Designing a minibinder for a MerR family regulator

The target is a MerR family transcriptional regulator from Bacillota, possibly a single domain: MVTISEIAEKLGITTPTLRYYEKLGIIKNIERSTNGIRNYSEKDVNWLQFLLRLKKMKMPLAQIIRYAELRYQGDKTIGERRRILFLQKEHLLSQISELRDSLDYLEQKIQIYNAMEDSQPAHGAELSISKE

Our starting binder has 81 residues: SYLEGYEDMLETLGIRAEAAEKAGDEEKARKYREGAERIRRRAEELAREMGFESVEEASADPEFQERLADYMDREYDAVQQ

A model of the two together, with the target as the first chain:
């Protein structure tokens, strides 16, 4: 069990952010000590870590909220939760494809400049990709 | 960011307002939208009361963070009424 300050430090977020997520229902059933201090379980920490990874992946907040709602309904929602993660996977694959295309373009440009340096001081070839 | 949770709260209230509107519950949609506006306005007022020029400037201050969080907690309960 860890305090709100300890988990905020561990996760790199603010304590008010954790309070907001609890109020919004994104994390639920946080235990309180006799002094009213929030105590987070290992399961709570693992859930928050997973949730923050979804945010880092740029999963839309609406889908994160829906995933959280389904999670607290238990194992009967595993199919729908899997479907949400599958859609995020497809999005990530699309982003990887776009990055690969950009990298391929840069590699082409670099090879053009390599060829130009090998040909110096000869006149450089005019190529379809600009010398930018 | 110091404002990430605040911004997520406002965004969530907007999402829920839109969902209520699509479900035909215009009163609930209005409650969510008005609650979000009251929270935004209170954050701006609180920043000014504490001597900051903006919510962004105030956001790193722990007292501002705690007071805004306390207000948002009460406001969210009111929206759910």
């Amino acid at each position: 069990m860890v305090t709100i300050s300890e988990i905020a430090e561990k996760l790199g977020i603010t304590t008010p952010t954790l309070r907001y997520y609890e109020k919004l229902g994104i994390i639920k059933n946080i235990e309180r000590s006799t002094n009213g201090i929030r105590n987070y379980s290992e399961k709570d920490v693992n859930w928050l870590q997973f949730l923050l990874r979804l945010k880092k992946m740029k999963m839309p907040l609406a889908q994160i909220i829906r995933y959280a709602e389904l999670r607290y309904q238990g194992d009967k929602t595993i199919g729908e939760r899997r479907r949400i993660l599958f859609l995020q996977k497809e999005h990530l694959l699309s982003q990887i494809s776009e990055l690969r295309d950009s990298l391929d373009y840069l590699e082409q440009k670099i090879q053009i400049y390599n060829a130009m340096e090998d040909s110096q001081p000869a006149h450089g070839a005019e190529l379809s990709i600009s010398k930018e | 960011s110091y404002l990430e949770g605040y911004e997520d709260m406002l965004e969530t209230l907007g999402i829920r307002a839109e969902a209520a509107e699509k479900a035909g519950d215009e009163e609930k949609a209005r409650k969510y939208r008005e609650g979000a506006e009251r929270i935004r306005r209170r954050a701006e007022e609180l920043a000014r009361e504490m001597g900051f020029e903006s919510v962004e400037e105030a956001s790193a201050d722990p007292e501002f963070q705690e007071r805004l969080a306390d207000y948002m907690d009460r406001e969210y309960d009111a929206v759910q009424q």

The site is mostly helical. The target's Tyr20, Tyr21, Leu24, Leu61, Ala62 and Ile65 offer aromatic and nonpolar surface, while its Arg19, Lys23 and Lys55 supply positive charge. The binder meets them mainly with helices 1 and 4. Every structure and binding outcome here is a computer prediction, not a measurement. Each design is compared with the baseline, the best design so far.

1. We begin with E11D, D70E and D73K, and predicted affinity falls sharply. In the baseline, binder Glu11 rests against target Leu61, while Asp70 and Asp73 form salt bridges with target Arg19 and Lys23, respectively. The variant cannot be placed reliably. Putting lysine opposite lysine plausibly causes repulsion, though the swaps share the blame.

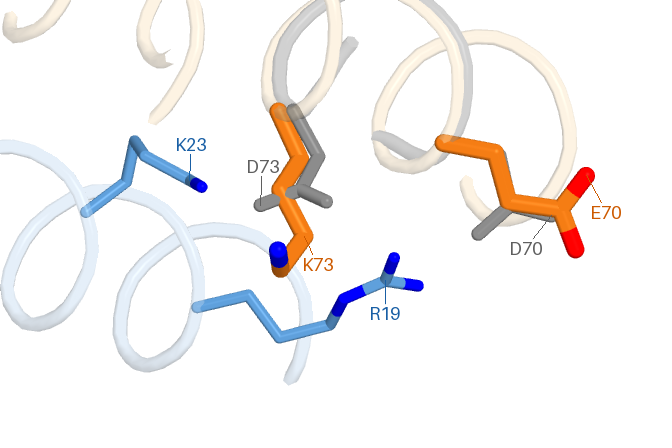
D73K and D70E laid onto the earlier pose near Arg19 and Lys23, with old side chains gray, new ones orange and target residues blue. Throughout, dashed lines are the polar contacts of just the one model drawn; the discussion ignores those that don't recur across predictions.

2. Next come E4H and G5E, for a large predicted loss. Binder Glu4 pairs with target Lys55, and Gly5 just grazes target Thr17 and Tyr20. Histidine removes a negative charge, and glutamate may crowd the space glycine leaves, but without a dependable pose we cannot tell which matters.

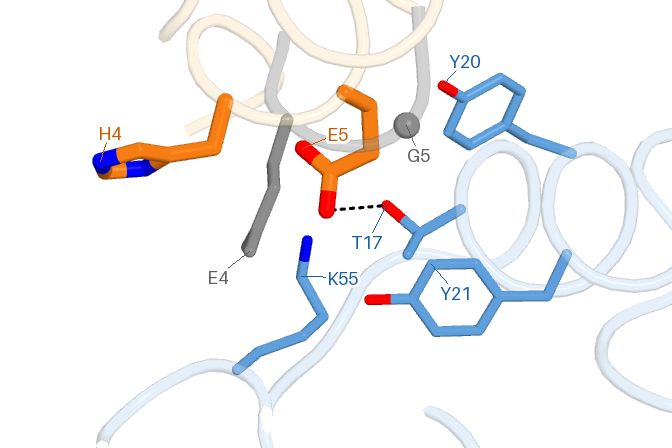
G5E and E4H beside target Thr17, Tyr20, Tyr21 and Lys55.

3. M9I with R16I is predicted to weaken binding greatly. Binder Met9 lies across target Tyr20, Lys23 and Leu24, and Arg16 hydrogen-bonds to the Leu24 backbone. No clear binding mode emerges. Branched isoleucine probably lacks methionine's flexible reach, and its side chain cannot make arginine's hydrogen bond.

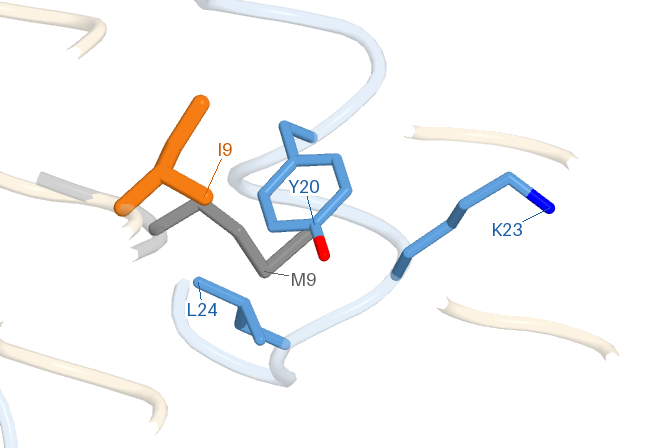
M9I beside target Tyr20, Lys23 and Leu24.

4. With E4R alone, predicted affinity falls. The binder's salt bridge partner for target Lys55 becomes a long, positive side chain, and the pose becomes uncertain. Repulsion from that lysine is a reasonable inference.

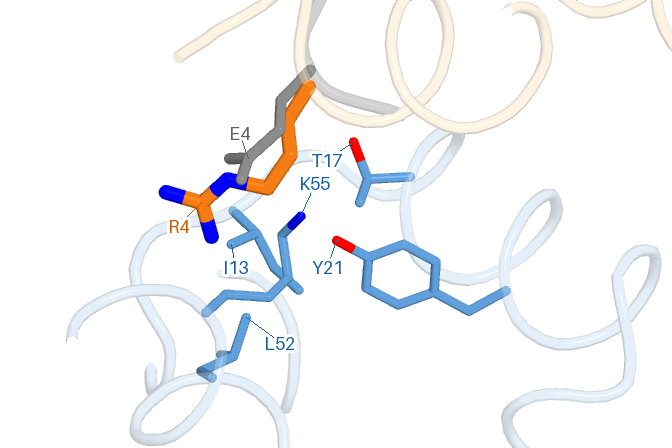
E4R among target Ile13, Thr17, Tyr21, Leu52 and Lys55.

5. Combining M9D, A69I and M72I brings a large predicted loss. Binder Met9, Ala69 and Met72 all contact target Tyr20, with Ala69 also touching Pro16. The variant has no trustworthy pose. Aspartate puts charge into a nonpolar contact and the isoleucines change the shape around the ring; any of these could contribute.

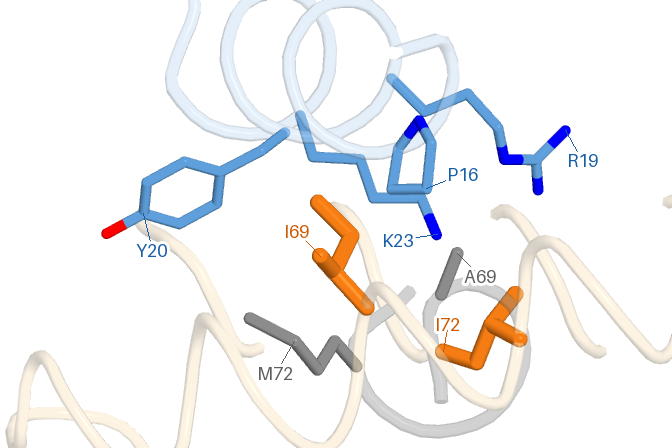
A69I and M72I near target Pro16, Arg19, Tyr20 and Lys23.

6. E4D leaves predicted affinity about the same. The shorter binder Asp4 loses the salt bridge to target Lys55 and makes no lasting target contact. That bridge therefore looks dispensable, perhaps because binder Asp8 also pairs with Lys55 in the baseline. Arginine's cost here more likely came from its charge or bulk. We keep Glu4.

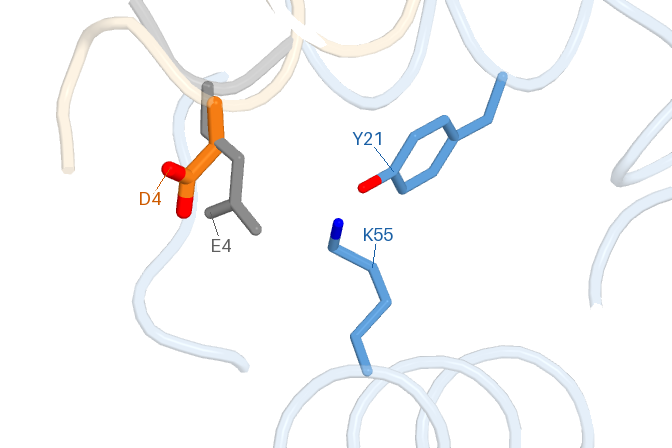
E4D near target Tyr21 and Lys55.

7. G5F and R16K together are predicted to weaken binding severely. Binder Gly5 sits close to target Thr17 and Tyr20, where a phenyl ring may not fit. Lysine keeps Arg16's charge but might miss its hydrogen bond to the target's Leu24 backbone. The pose is too uncertain to check either idea.

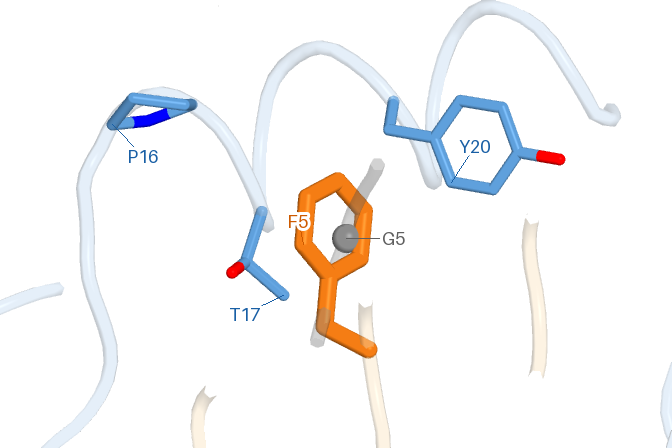
G5F beside target Pro16, Thr17 and Tyr20.

8. Now take Q65I, E66D and D73S: predicted affinity falls. Binder Gln65 only brushes target Pro16 and Tyr20, whereas Glu66 pairs with Arg19 and Asp73 with Lys23. Shortening one acid and removing another may loosen this charged edge, although no reliable pose shows it.

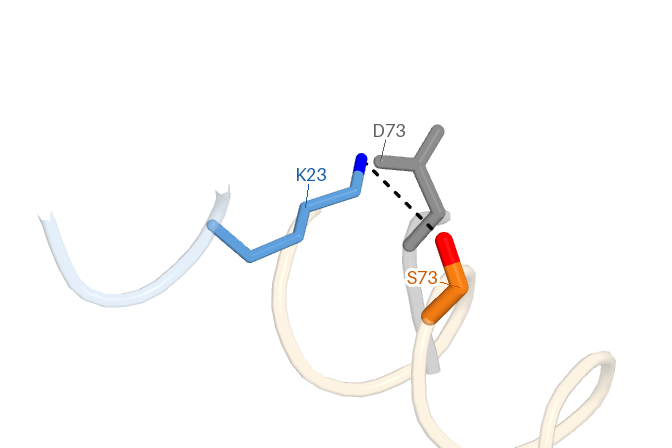
D73S beside target Lys23.

9. The pair A69D and D70G gives a predicted loss. Binder Ala69 fits against target Pro16 and Tyr20, and Asp70 pairs with Arg19. The variant finds no convincing placement. Aspartate may be awkward against those rings, while glycine removes a charge and tends to destabilize helices.

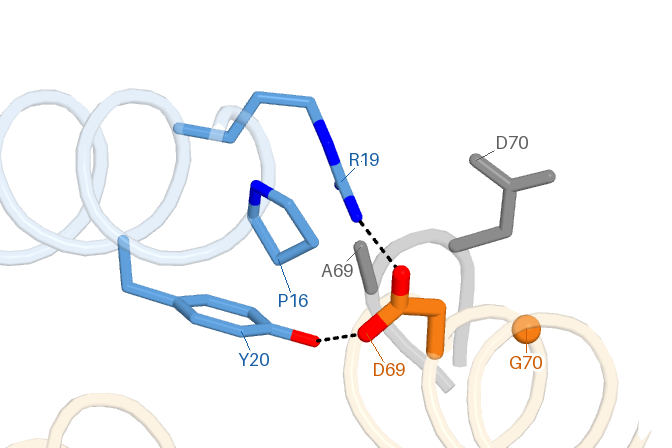
A69D and D70G near target Pro16, Arg19 and Tyr20.

10. With Y76W, predicted affinity rises substantially. Binder Tyr76 touches target Lys23; the larger tryptophan keeps that contact and reaches Leu24, suggesting better coverage of the nonpolar surface. The gain comes even though binder Arg16 loses its hydrogen bond to the Leu24 backbone. This design becomes the baseline.

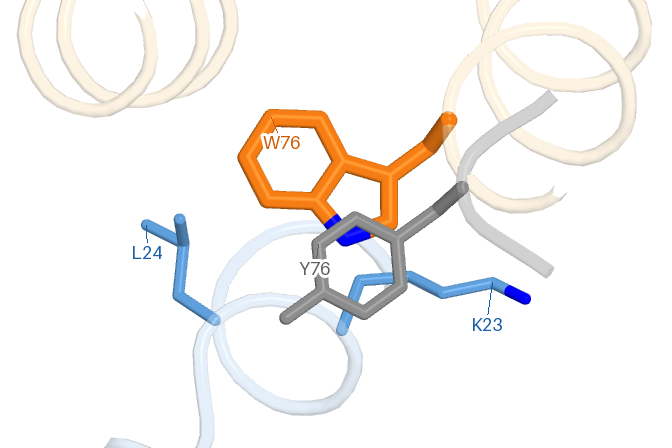
Y76W against target Lys23 and Leu24.

11. E37Q is predicted to weaken binding. This position lies on binder helix 2, and neither residue holds a target contact. Elsewhere, binder Asp70 and Asp73, both paired with target Arg19 in the current baseline, lose those bridges. Local contacts do not explain this distant effect.

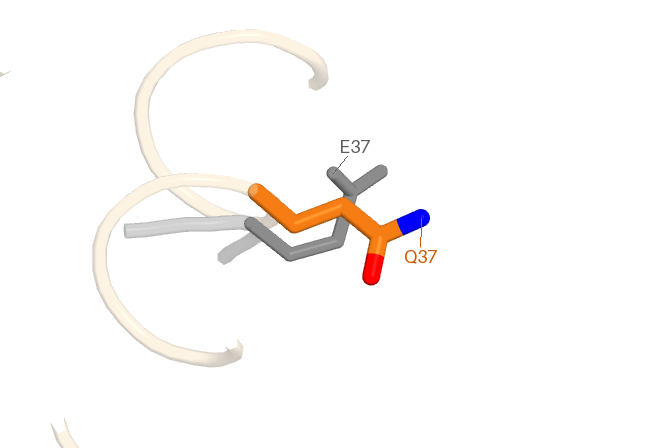
E37Q, with no target residue close enough to draw.

12. Y6L yields essentially no predicted change. Binder Tyr6 only skims target Tyr20, while leucine settles against it, and binder Tyr2 gains contacts with Pro16 and Tyr20, including a hydrogen bond to the latter. However, packing is lost between binder Glu4 and target Lys55, Asp73 and Lys23, and Trp76 and Leu24. These changes may cancel, and the baseline stands.

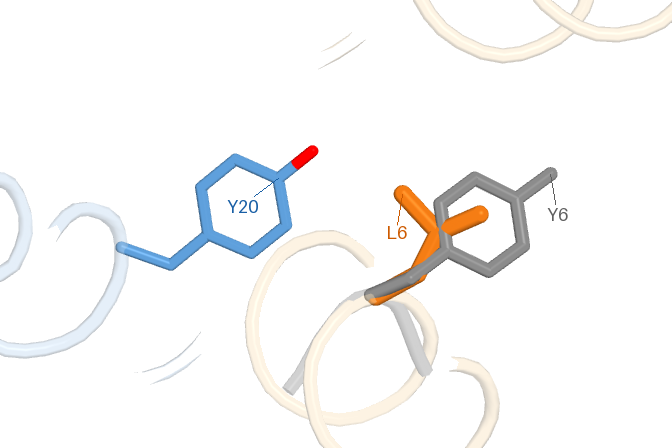
Y6L beside target Tyr20.

13. When Y6L is joined by D73E, predicted affinity falls. Binder Leu6 now scarcely meets target Tyr20, though Tyr2 makes the same new contacts. Binder Glu73, like the aspartate, pairs with target Arg19 and leans on Lys23. The contacts offer little explanation, and neither swap is kept.

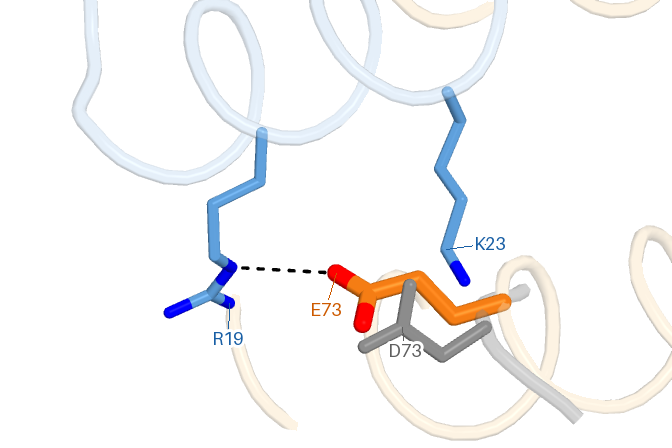
D73E near target Arg19 and Lys23.

14. Pairing T12V with D73E gives a predicted gain. Binder Thr12 touches target Leu24 and Ile65; valine touches Leu24 and Leu61. Glu73 preserves the aspartate's contacts, while binder Ile15 loses target Ala62. Trading a hydroxyl for a methyl plausibly suits this hydrophobic patch, but valine is not tested alone. Both swaps enter the baseline.

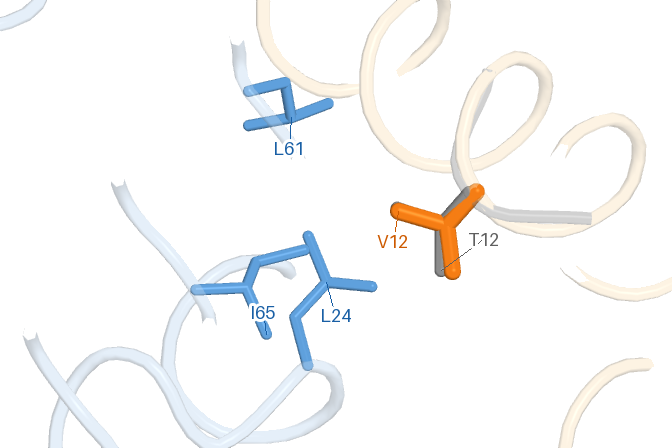
T12V among target Leu24, Leu61 and Ile65.

15. M72A, R74A and W76Y are together predicted to strengthen binding. Binder Ala72 still touches target Tyr20, position 74 stays out of contact, and the restored Tyr76 keeps both Lys23 and Leu24. Binder Tyr6 now packs against target Tyr20, Val12 against Ile65, and Ile15 against Ala62, while Tyr2 loses Thr14 and Ala69 loses Pro16. A smaller residue at 72 may let the helices reseat, though no swap can be singled out. All three carry forward.

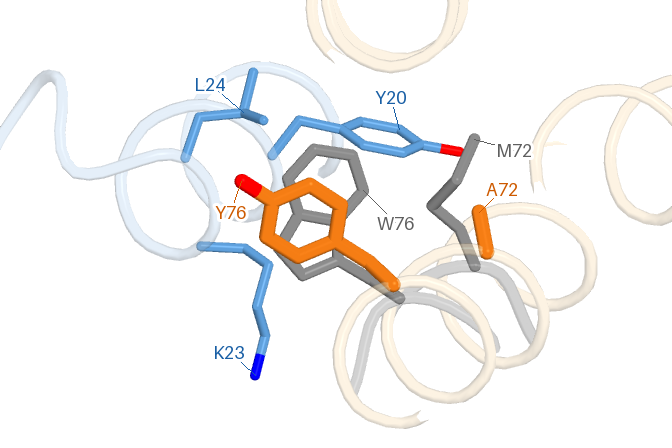
W76Y and M72A beside target Tyr20, Lys23 and Leu24.

16. With G5F, Y6V and I15A, predicted affinity falls steeply. Binder Gly5 lies near target Thr17, Tyr20 and Tyr21, Tyr6 contacts Tyr20, and Ile15 contacts Ala62. No reliable pose remains. Phenylalanine may collide with the target while the smaller residues give up packing. Every design replacing Gly5 has fared badly, but always with other swaps present.

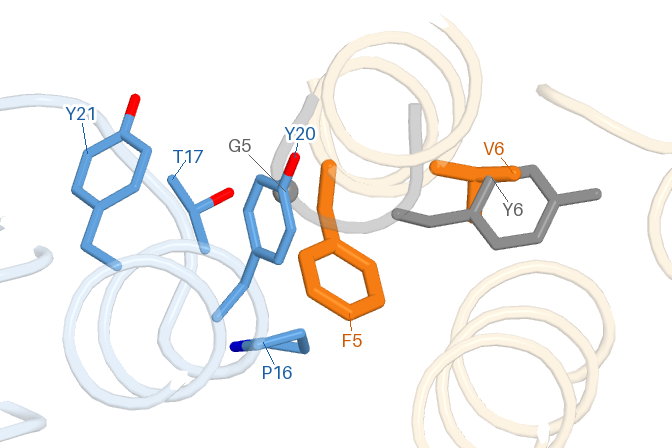
G5F and Y6V near target Pro16, Thr17, Tyr20 and Tyr21.

17. E66S makes little difference to predicted affinity. Binder Glu66 hydrogen-bonds to target Thr15 and pairs with Arg19; serine merely brushes Pro16 and Arg19. The backbone of binder Gly5 gains a hydrogen bond to target Thr17, which may compensate, as may the remaining acids near Arg19. The baseline keeps Glu66.

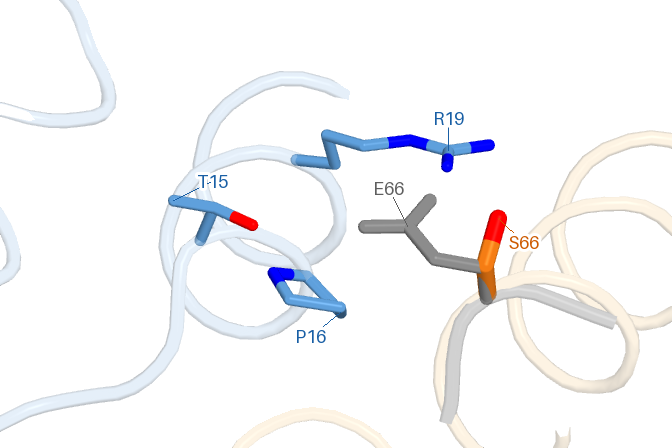
E66S near target Thr15, Pro16 and Arg19.

The best design overall is design 15, which differs from the start by T12V, M72A, D73E and R74A. It shows a large predicted gain over the start and a confidently modelled interface: SYLEGYEDMLEVLGIRAEAAEKAGDEEKARKYREGAERIRRRAEELAREMGFESVEEASADPEFQERLADYAEAEYDAVQQ

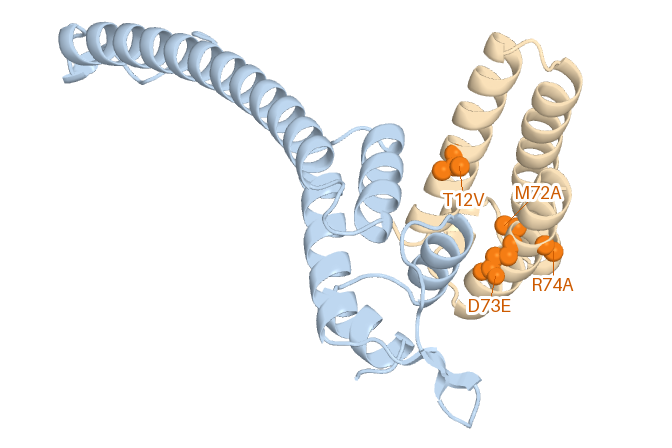
The final complex, with the target pale blue, the binder pale orange and side chains that differ from the start as orange spheres.

So what does this target want? On binder helix 1, the predictions favor nonpolar Met9, Val12 and Ile15 across the surface formed by target Tyr20, Leu24, Leu61, Ala62 and Ile65. Binder Asp8, never varied, hydrogen-bonds to target Tyr21 and pairs with Lys55. Around target Tyr20, they favor small binder residues, Gly5, Ala69 and Ala72, alongside Tyr6 or a leucine there.

On helix 4, they favor an aromatic residue at 76 that reaches target Lys23 and Leu24, which tryptophan or tyrosine can do depending on its surroundings. Acids at binder positions 70, 73 and 77 complement target Arg19 and Lys23, while the salt bridges from 4 and 66 each appear optional.

The predictions argue against positive charge facing the target's lysines, added bulk at 5 or 69, and charge at 9 or 69. Most of these preferences rest on combined swaps, so they support the overall pattern more firmly than any single residue.